The target is a DUF1488 domain-containing protein from the bacterium Bosea vaviloviae, belonging to a family whose name simply marks its function as unknown. The binder is a nanobody of 120 residues. Residues of both are numbered sequentially along the chains shown here, not by an antibody numbering scheme.

Target sequence: MALNFPNPVRSFDAGRSCVSFWGSDASLEITFQIEMDALRKLGSGINDSQAQVLDVFDRNRDTILKAAANAYARHRASYHRLTPADF

Starting binder sequence: QVQLVETGGGLVQAGGSLRLSCAASGNNFSILMMGWFRQAPGKQRELVAAIVHNGETHYADSVKGRFTISRDNTKGSVYLQMNSLKPEDTAVYYCAAFVTQPGRPPAFYWGRGTQVTVSS

Modelled complex:
């Protein structure tokens, strides 16, 4: 089945320098973390504030979700970390 | 390991209200998000409401304006106030937590669920 992302929920994890989110493949939740370095590649002006980090995520959500779907297509694991190389 | 315990379900007439509670317990975990999912017979489980650790909330369109999620950080608990209930809200409601733990990727933990039945 195809991976989908039926909700916009995401969570900034300052301690791990990433944003966490998930998608659904049928009844399975597939978890993702996008690294801060990947977010900085997608958008300028991030100063580690949660609001700015999440704004970059939201403005680039379509691109991030495509990268997440591609990572899942390459390897059907329950967890994926998205790095700058994925963009 | 993380454990979630829901309370507050039951039978109520349409137009009525219920308040669901969920407490998270366990060791060595940090909560990224807590929320409520529901599953009606023959349907897929759907997100009803979520509260992110930064206080941001999200609601399914079908419950906006009627349901309110809140939390008590001192107790590690989350609550769902359900007003103006409709028969369509009948489902098993599951508490869920999206958490991180040392040495592990983030993952969901689920409660056992509590039945909410709304009669017409």
């Amino acid at each position: 089945m195809a991976l989908n992302f039926p909700n916009p929920v995401r969570s900034f994890d300052a301690g791990r320098s990433c944003v966490s989110f998930w998608g659904s493949d049928a009844s399975l939740e597939i978890t993702f973390q996008i690294e801060m370095d990947a977010l900085r590649k997608l958008g300028s002006g991030i100063n580690d504030s949660q609001a700015q980090v999440l704004d970059v995520f939201d403005r680039n959500r379509d691109t991030i979700l495509k990268a997440a779907a591609n990572a899942y297509a390459r390897h059907r694991a329950s967890y994926h970390r998205l790095t700058p190389a994925d963009f | 390991q993380v454990q979630l315990v829901e309370t507050g379900g039951g039978l109520v007439q349409a137009g009525g209200s219920l308040r669901l509670s969920c407490a998270a317990s366990g060791n060595n975990f940090s909560i990224l998000m807590m929320g409520w999912f529901r599953q009606a017979p023959g349907k897929q489980r759907e997100l009803v409401a979520a509260i992110v650790h930064n206080g941001e909330t999200h609601y399914a369109d079908s419950v906006k304006g009627r349901f309110t999620i809140s939390r008590d950080n001192t107790k590690g608990s989350v609550y769902l106030q359900m007003n103006s209930l409709k028969p369509e809200d009948t489902a098993v409601y599951y508490c869920a937590a999206f958490v991180t733990q040392p040495g592990r990727p983030p993952a969901f933990y689920w409660g056992r669920g509590t039945q909410v039945t709304v009669s017409s």

All structures and all effects on binding described here are computed by a structure prediction model; none is measured, and whether any of these designs really binds is unknown.

In the modelled complex, the starting binder lies across strands of the target and the loops beside them. Its third CDR loop supplies much of the contact. Binder Phe98 rests on target Ser20, Phe21, Trp22 and Thr31, while binder Phe108 covers Trp22 and Glu29. Binder Pro105 and Pro106 reach Tyr79, and Pro106 also touches Gln33 and forms a backbone hydrogen bond to Thr31. Binder Thr100 contacts Arg16. From the first two loops, Leu32 and His53 hydrogen-bond around target Ser11 and Phe12, Met33 lies against Trp22, and Glu56 forms a salt bridge with Arg10. A framework residue, binder Arg45, forms a second salt bridge, with target Glu29. This design is the first current lead.

Round 1 applies p.Pro106Arg in the third CDR loop. The proline contacts target Gln33 and Tyr79 and gives a backbone hydrogen bond to Thr31. If p.Pro106Arg is applied to the binder, binding is predicted to go down by a wide margin. The model finds no reliable placement for the variant, so its new contacts can't be read. A likely reason is that a long, charged side chain fits poorly where a compact, nonpolar one sat. The starting design remains the current lead.

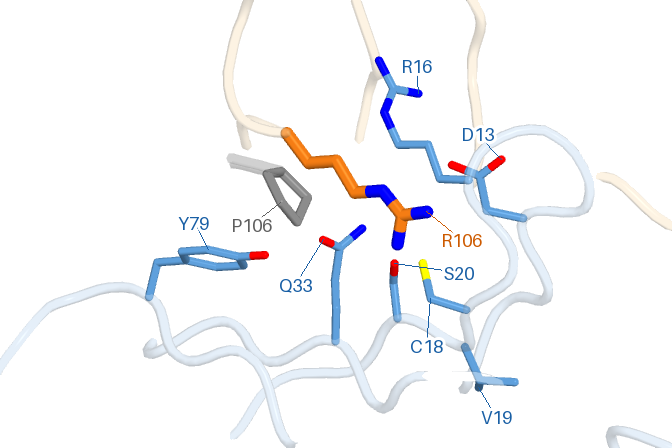
Close-up of p.Pro106Arg laid onto the earlier design's pose, with the old side chain in gray, the new one in orange and target residues, including Gln33 and Tyr79, in blue. Dashes in these pictures mark polar contacts in a single prediction; only those that persist from model to model count as bonds in the text.

Round 2 applies p.Phe108Ser, near the end of the same loop. The phenylalanine lies against target Trp22 and Glu29. The p.Phe108Ser variant's grip on the target is predicted to be much looser than before. No dependable pose emerges. Serine is small and polar, so it probably can't replace the broad nonpolar surface that the aromatic ring offers Trp22. The lead is unchanged.

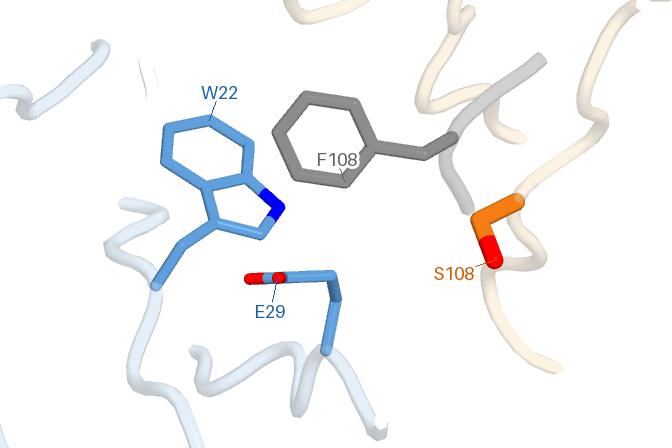
Close-up of p.Phe108Ser beside target Trp22 and Glu29.

Round 3 combines p.Leu32Met in the first CDR loop with p.Asn54Glu in the second. Leu32 makes a backbone hydrogen bond to target Ser11, and Asn54 rests on Gln50. The binder bearing both mutations is predicted to engage the target less tightly than the current lead does. Yet Met32 keeps the backbone hydrogen bond and touches Ser11 and Asp13, while Glu54 stays on Gln50 and adds hydrogen bonds to Ser11 and to the backbone of Phe12. The contacts don't explain the loss, and the pair can't be separated. Neither mutation is kept.

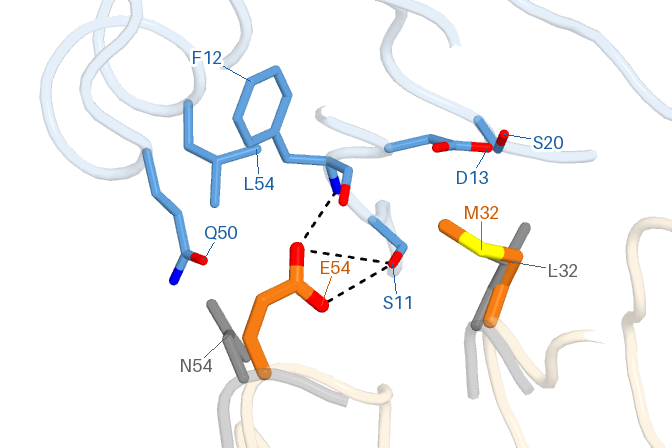
Close-up of p.Leu32Met and p.Asn54Glu near target Ser11, Phe12 and Gln50.

Round 4 combines p.Glu56Lys in the second CDR loop with p.Phe98Met in the third. Glu56 forms the salt bridge with target Arg10, and Phe98 covers Ser20, Phe21, Trp22 and Thr31. In the double variant, recognition of the target is predicted to be poorer than in the current lead. Lys56 has no steady partner, Met98 keeps only Trp22 and Thr31, and the backbone hydrogen bond from Pro106 to Thr31 disappears. Small new contacts elsewhere don't make up for this. Placing a positive charge near Arg10 is a plausible contributor, though the shares of the two mutations are unknown. The lead stands.

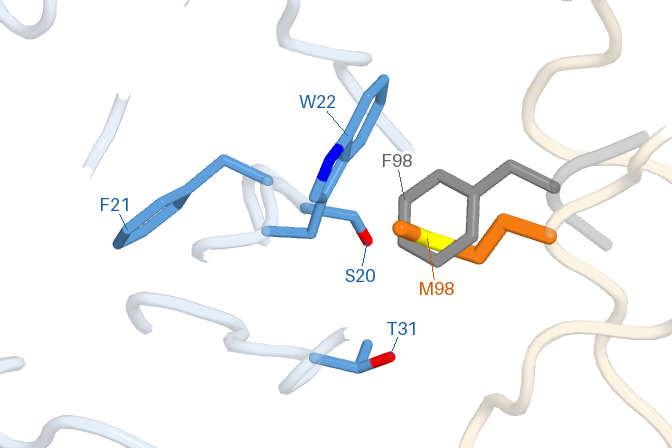
Close-up of p.Phe98Met near target Ser20, Phe21, Trp22 and Thr31.

Round 5 changes both third-loop phenylalanines, with p.Phe98Ile and p.Phe108Tyr. Together the original rings cover target Trp22, flanked by Ser20, Phe21, Glu29 and Thr31. In comparison to the current lead, the binder carrying both mutations shows a large predicted loss of affinity for the target. The modelled pose is too uncertain to yield contacts. Isoleucine gives up an aromatic ring and tyrosine adds a polar hydroxyl, and either change could disturb this surface. The lead is retained.

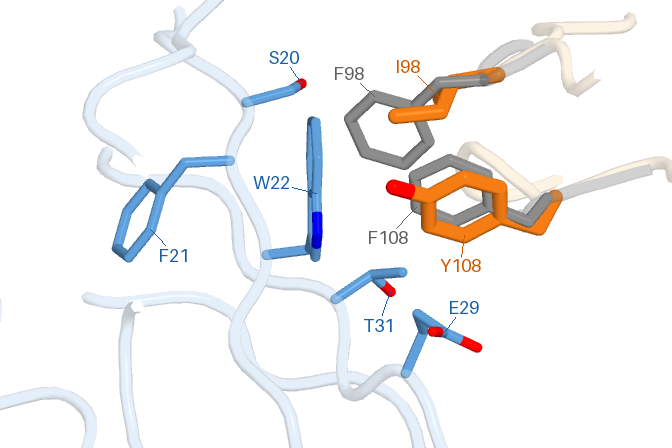
Close-up of p.Phe98Ile and p.Phe108Tyr laid onto the earlier design's pose, around target Trp22.

Round 6 pairs p.Thr100Tyr with p.Pro102Ala. Thr100 touches target Arg16 and hydrogen-bonds to it, whereas Pro102 has only marginal contact with the same arginine. The pair p.Thr100Tyr and p.Pro102Ala against the target: strongly unfavorable, by prediction. The binding mode is no longer defined with confidence. Tyrosine is much larger than threonine and may crowd the space by Arg16, but the loss belongs to the pair. Both mutations are dropped.

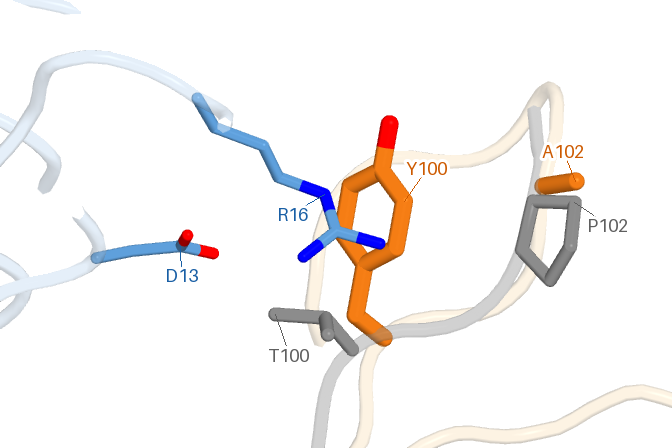
Close-up of p.Thr100Tyr and p.Pro102Ala near target Asp13 and Arg16.

Round 7 joins p.His58Gln in the second CDR loop to p.Pro106His in the third. His58 lies against target Pro8 and Val9; Pro106 has the Gln33, Tyr79 and Thr31 contacts described earlier. If both mutations are applied to the binder, binding is predicted to fall sharply. The model offers no trustworthy pose. Histidine, like the arginine of round 1, is larger and more polar than proline, which may be part of the problem, although p.His58Gln could also contribute. The starting design still leads.

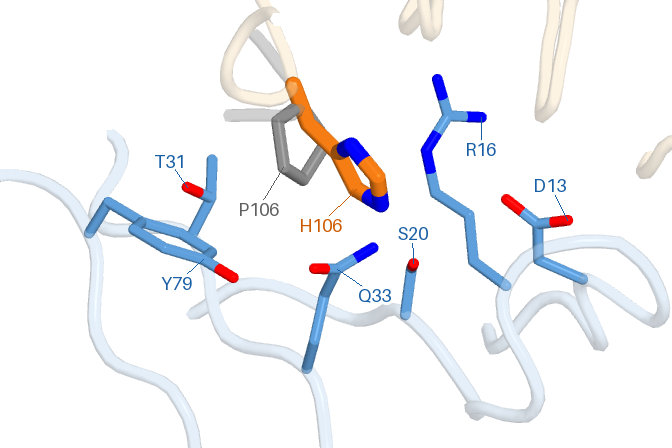
Close-up of p.Pro106His laid onto the earlier design's pose, near target Thr31, Gln33 and Tyr79.

Round 8 combines p.His53Asn in the second CDR loop with p.Gln101Pro in the third. His53 hydrogen-bonds to target Ser11 and to the backbone of Phe12, while Gln101 only grazes Arg16. The double variant's grip on the target is predicted to be tighter than before. Asn53 keeps the hydrogen bond to the Phe12 backbone but loses the one to Ser11. Pro101 gains a backbone hydrogen bond to Arg16, as Thr100 gives up its own. Proline's restricted backbone may help to hold the loop, but the gain can't be assigned to one mutation. Both are carried forward in the new current lead.

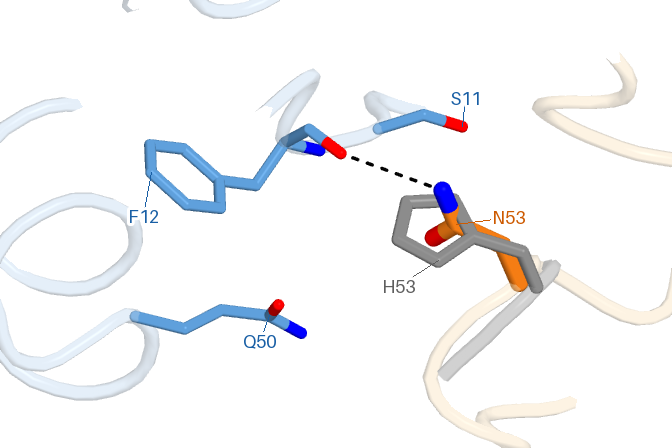
Close-up of p.His53Asn near target Ser11, Phe12 and Gln50.

Round 9 adds p.Pro105Glu and p.Phe108Asn to that lead. Pro105 rests on target Tyr79, and Phe108 on Trp22 and Glu29. The binder bearing both is predicted to engage the target far less tightly than the current lead does. Glu105 still reaches Tyr79, but Asn108 only brushes Glu29 and Thr31 and no longer covers Trp22. Other binder residues shift, some gaining and some losing contacts. The small, polar asparagine probably leaves Trp22 poorly covered, though p.Pro105Glu may share the blame. The round 8 design stays in front.

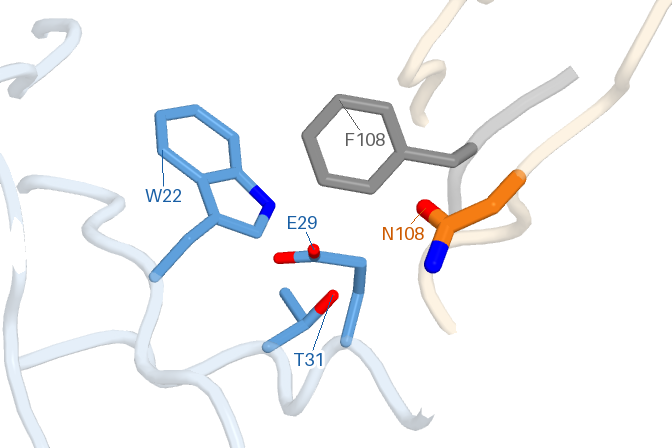
Close-up of p.Phe108Asn near target Trp22, Glu29 and Thr31.

Round 10 tries p.Met33Lys in the first CDR loop with p.Pro102Asp in the third. Met33 lies against target Trp22; Pro102 has slight contact with Arg16. In this variant, recognition of the target is predicted to be much poorer than in the current lead. No pose can be relied on. Lysine puts a charge where a nonpolar side chain met Trp22, a likely source of trouble, but the effect of p.Pro102Asp isn't isolated. The lead is unaltered.

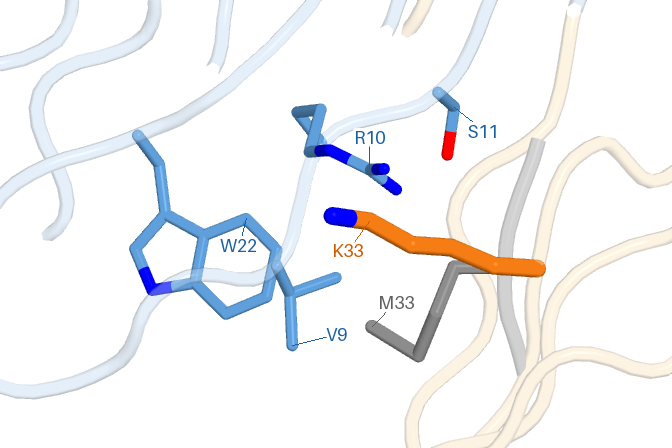
Close-up of p.Met33Lys laid onto the earlier design's pose, near target Val9 and Trp22.

Round 11 pairs p.Pro101Ser with p.Phe108Tyr. Pro101 makes the backbone hydrogen bond to target Arg16, and Phe108 covers Trp22 and Glu29. In comparison to the current lead, the binder carrying both shows a large predicted loss of affinity for the target. The modelled interface is left unresolved. Serine allows the backbone more freedom than proline, and tyrosine brings a hydroxyl to a largely nonpolar contact; which matters more is unclear. Neither is adopted.

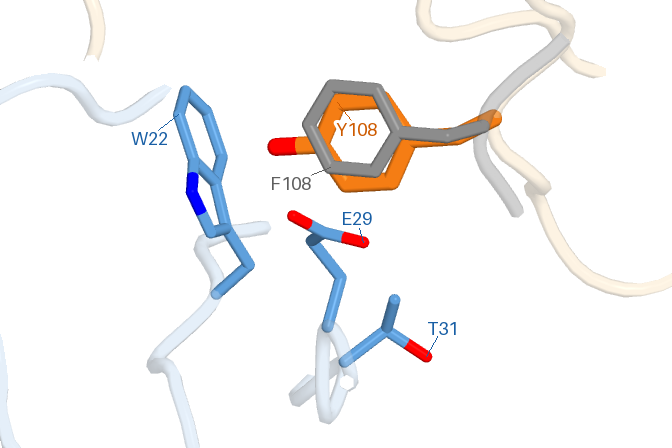
Close-up of p.Phe108Tyr laid onto the earlier design's pose, near target Trp22, Glu29 and Thr31.

Round 12 combines p.Ala50Ile in the second CDR loop with p.Phe108Asn. Ala50 makes only slight contact with target Val9, while Phe108 has its usual place on Trp22 and Glu29. The pair p.Ala50Ile and p.Phe108Asn against the target: predicted to be strongly unfavorable. The model can't place the variant with confidence. Loss of the aromatic ring is a reasonable suspect, but the bulkier isoleucine may also interfere. The round 8 design continues as the lead.

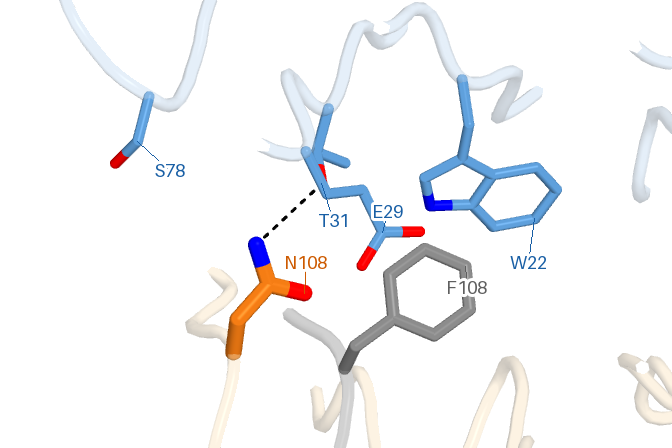
Close-up of p.Phe108Asn near target Trp22, Glu29, Thr31 and Ser78.

Round 13 revisits two positions changed in round 8, with p.Asn53Trp and p.Pro101Phe. Asn53 hydrogen-bonds to the backbone of target Phe12, and Pro101 uses its own backbone to hydrogen-bond to Arg16. If these mutations are applied to the binder, binding is predicted to go down steeply. No firm pose survives from which to read contacts. Both replacements are much bulkier, so crowding is a plausible cause, without showing which one does the damage. Asn53 and Pro101 remain in the lead.

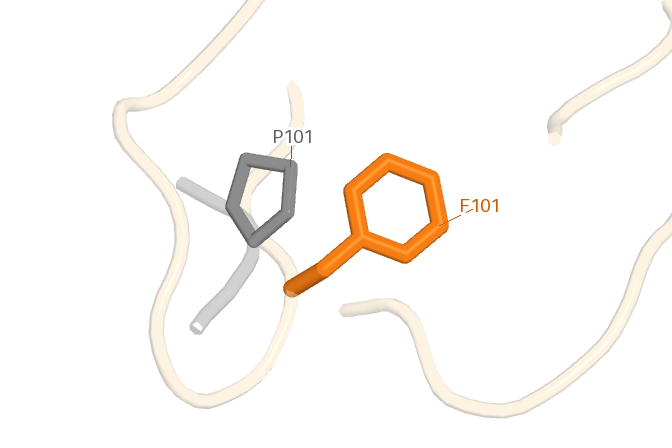
Close-up of p.Pro101Phe, with no target residue close enough to be drawn.

Round 14 makes one mutation, p.Arg104Gly, in the third CDR loop. Arg104 contacts target Arg16 through a backbone hydrogen bond. The p.Arg104Gly variant's grip on the target is predicted to be tighter than before. Gly104 preserves that hydrogen bond, which never depended on the side chain. Removing a positive charge close to the positively charged Arg16 may account for the gain. The mutation joins p.His53Asn and p.Gln101Pro in the new current lead.

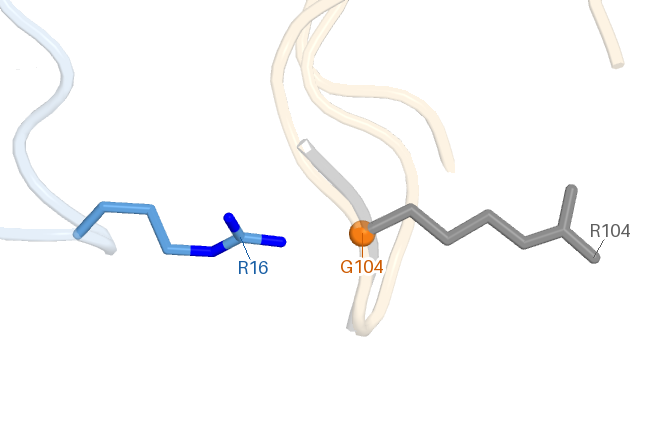
Close-up of p.Arg104Gly beside target Arg16.

Round 15 adds p.Ser30Arg and p.Met34Arg, both in the first CDR loop. Neither original residue has a steady contact with the target. The binder bearing both is predicted to engage the target about as tightly as the current lead does. Arg30 forms a salt bridge with target Asp13 but also sits near the like-charged Arg16, while Arg34 finds no steady partner. Attraction and repulsion at Arg30 may roughly cancel. The lead doesn't change, and neither arginine is carried forward.

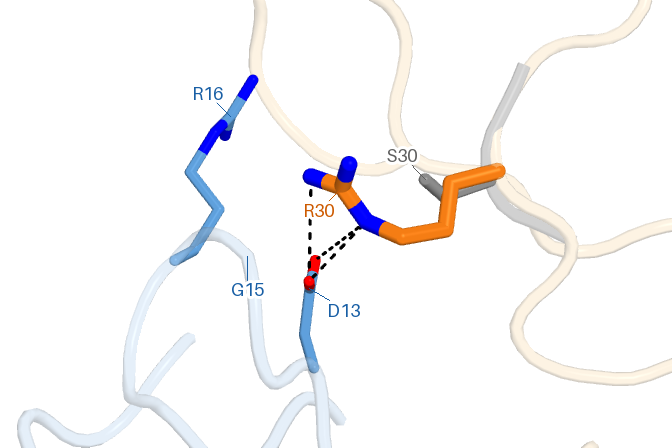
Close-up of p.Ser30Arg near target Asp13, Gly15 and Arg16.

Round 16 tests p.Met34Arg with p.Thr57Leu, the latter in the second CDR loop. Met34 and Thr57 both lack steady target contacts. In the double variant, recognition of the target is predicted to be improved over the current lead. Arg34 and Leu57 don't touch the target steadily either, so the contacts don't explain the gain, and it can't be divided between them. Both mutations enter the new current lead.

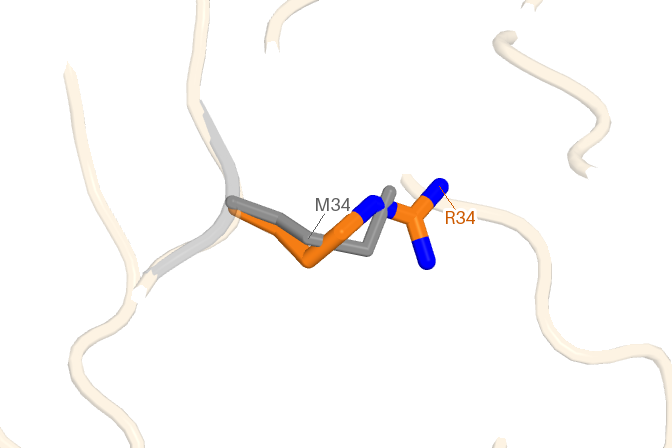
Close-up of p.Met34Arg, with no target residue close enough to be drawn.

Round 17 makes the single mutation p.Asn54Gly in the second CDR loop. In this lead, Asn54 has only light contact with target Gln50 and Leu54. In comparison to the current lead, the binder carrying p.Asn54Gly shows a predicted loss of affinity for the target. Gly54 still skims Gln50 but no longer meets Leu54. With no side chain, glycine offers less surface and a more flexible backbone, a probable reason for the loss. Asn54 stays.

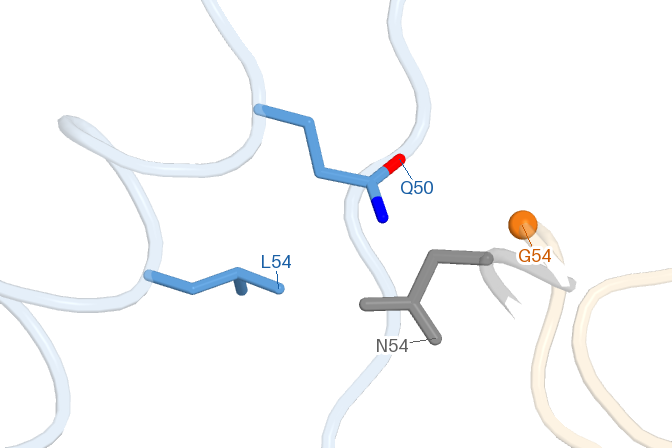
Close-up of p.Asn54Gly near target Gln50 and Leu54.

Round 18 combines p.Asn53His, which restores the original histidine, with p.Thr100Ser. Asn53 hydrogen-bonds to the backbone of target Phe12; Thr100 now hydrogen-bonds to Asp13 and rests on Arg16. The pair p.Asn53His and p.Thr100Ser against the target: unfavorable, by prediction. His53 keeps the Phe12 hydrogen bond and adds one to Ser11, while Ser100 keeps the Asp13 hydrogen bond but loses its contact with Arg16. The missing methyl group of serine may weaken that contact, though the histidine can't be cleared. Neither mutation is kept.

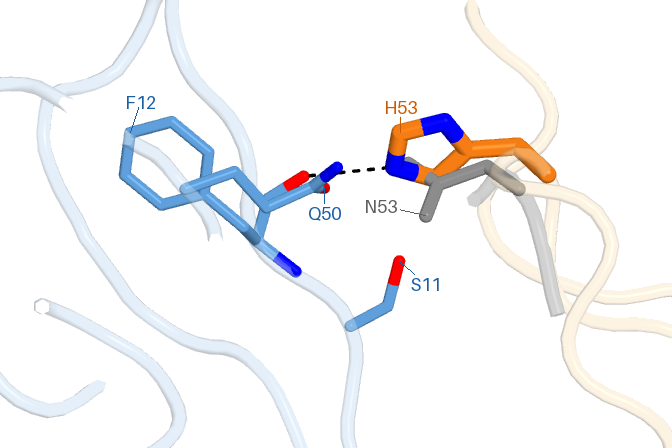
Close-up of p.Asn53His near target Ser11, Phe12 and Gln50.

The overall best is therefore the round 16 design, which carries p.His53Asn, p.Gln101Pro, p.Arg104Gly, p.Met34Arg and p.Thr57Leu. Its predicted binding is far better than that of the starting design, and its modelled interface is confident.

Final binder sequence: QVQLVETGGGLVQAGGSLRLSCAASGNNFSILMRGWFRQAPGKQRELVAAIVNNGELHYADSVKGRFTISRDNTKGSVYLQMNSLKPEDTAVYYCAAFVTPPGGPPAFYWGRGTQVTVSS

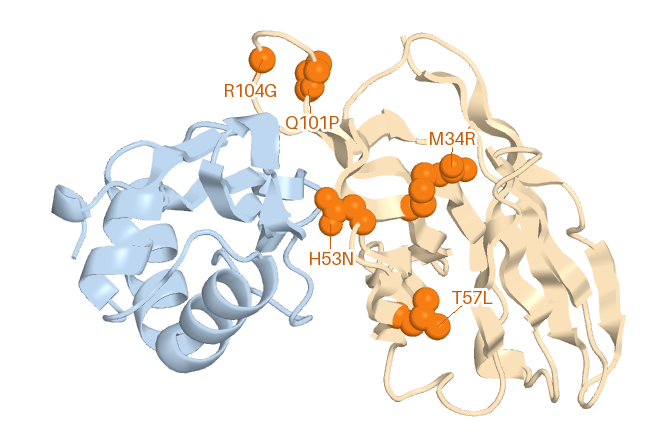
The whole final complex, with the target in pale blue, the binder in pale orange and the side chains that differ from the starting design shown as orange spheres.

For this target, the predictions favor a nonpolar, aromatic center built around target Trp22. Binder position 108 calls for phenylalanine: serine alone is predicted to cost a great deal, and every pair containing tyrosine or asparagine there also does badly. Phenylalanine is also the safest choice at 98, although methionine and isoleucine were tried only alongside other mutations. Methionine at 33 suits the same surface, with lysine a doubtful replacement.

Beside that center, position 106 favors compact proline over arginine, and probably over histidine. Near target Arg16, the predictions favor glycine over arginine at 104, where the backbone does the bonding. Proline at 101 and threonine at 100 look worth keeping, but their replacements were never tested alone. Added positive charge near Arg16 deserves caution, even when Asp13 offers a salt bridge.

On the second loop, asparagine is preferred to glycine at 54. Asparagine at 53 appears in the best design, with the evidence against histidine and tryptophan shared with other mutations. An acidic residue at 56 matches target Arg10, and lysine there is best avoided, with the same reservation. Arg45 pairs with target Glu29 and was never varied. Arg34 and Leu57 accompany a predicted gain that their contacts don't explain, so they are better kept together than treated as a general rule. Nor does an extra hydrogen bond guarantee improvement: the variants with Glu54 or His53 gained such bonds and were still predicted to bind less well.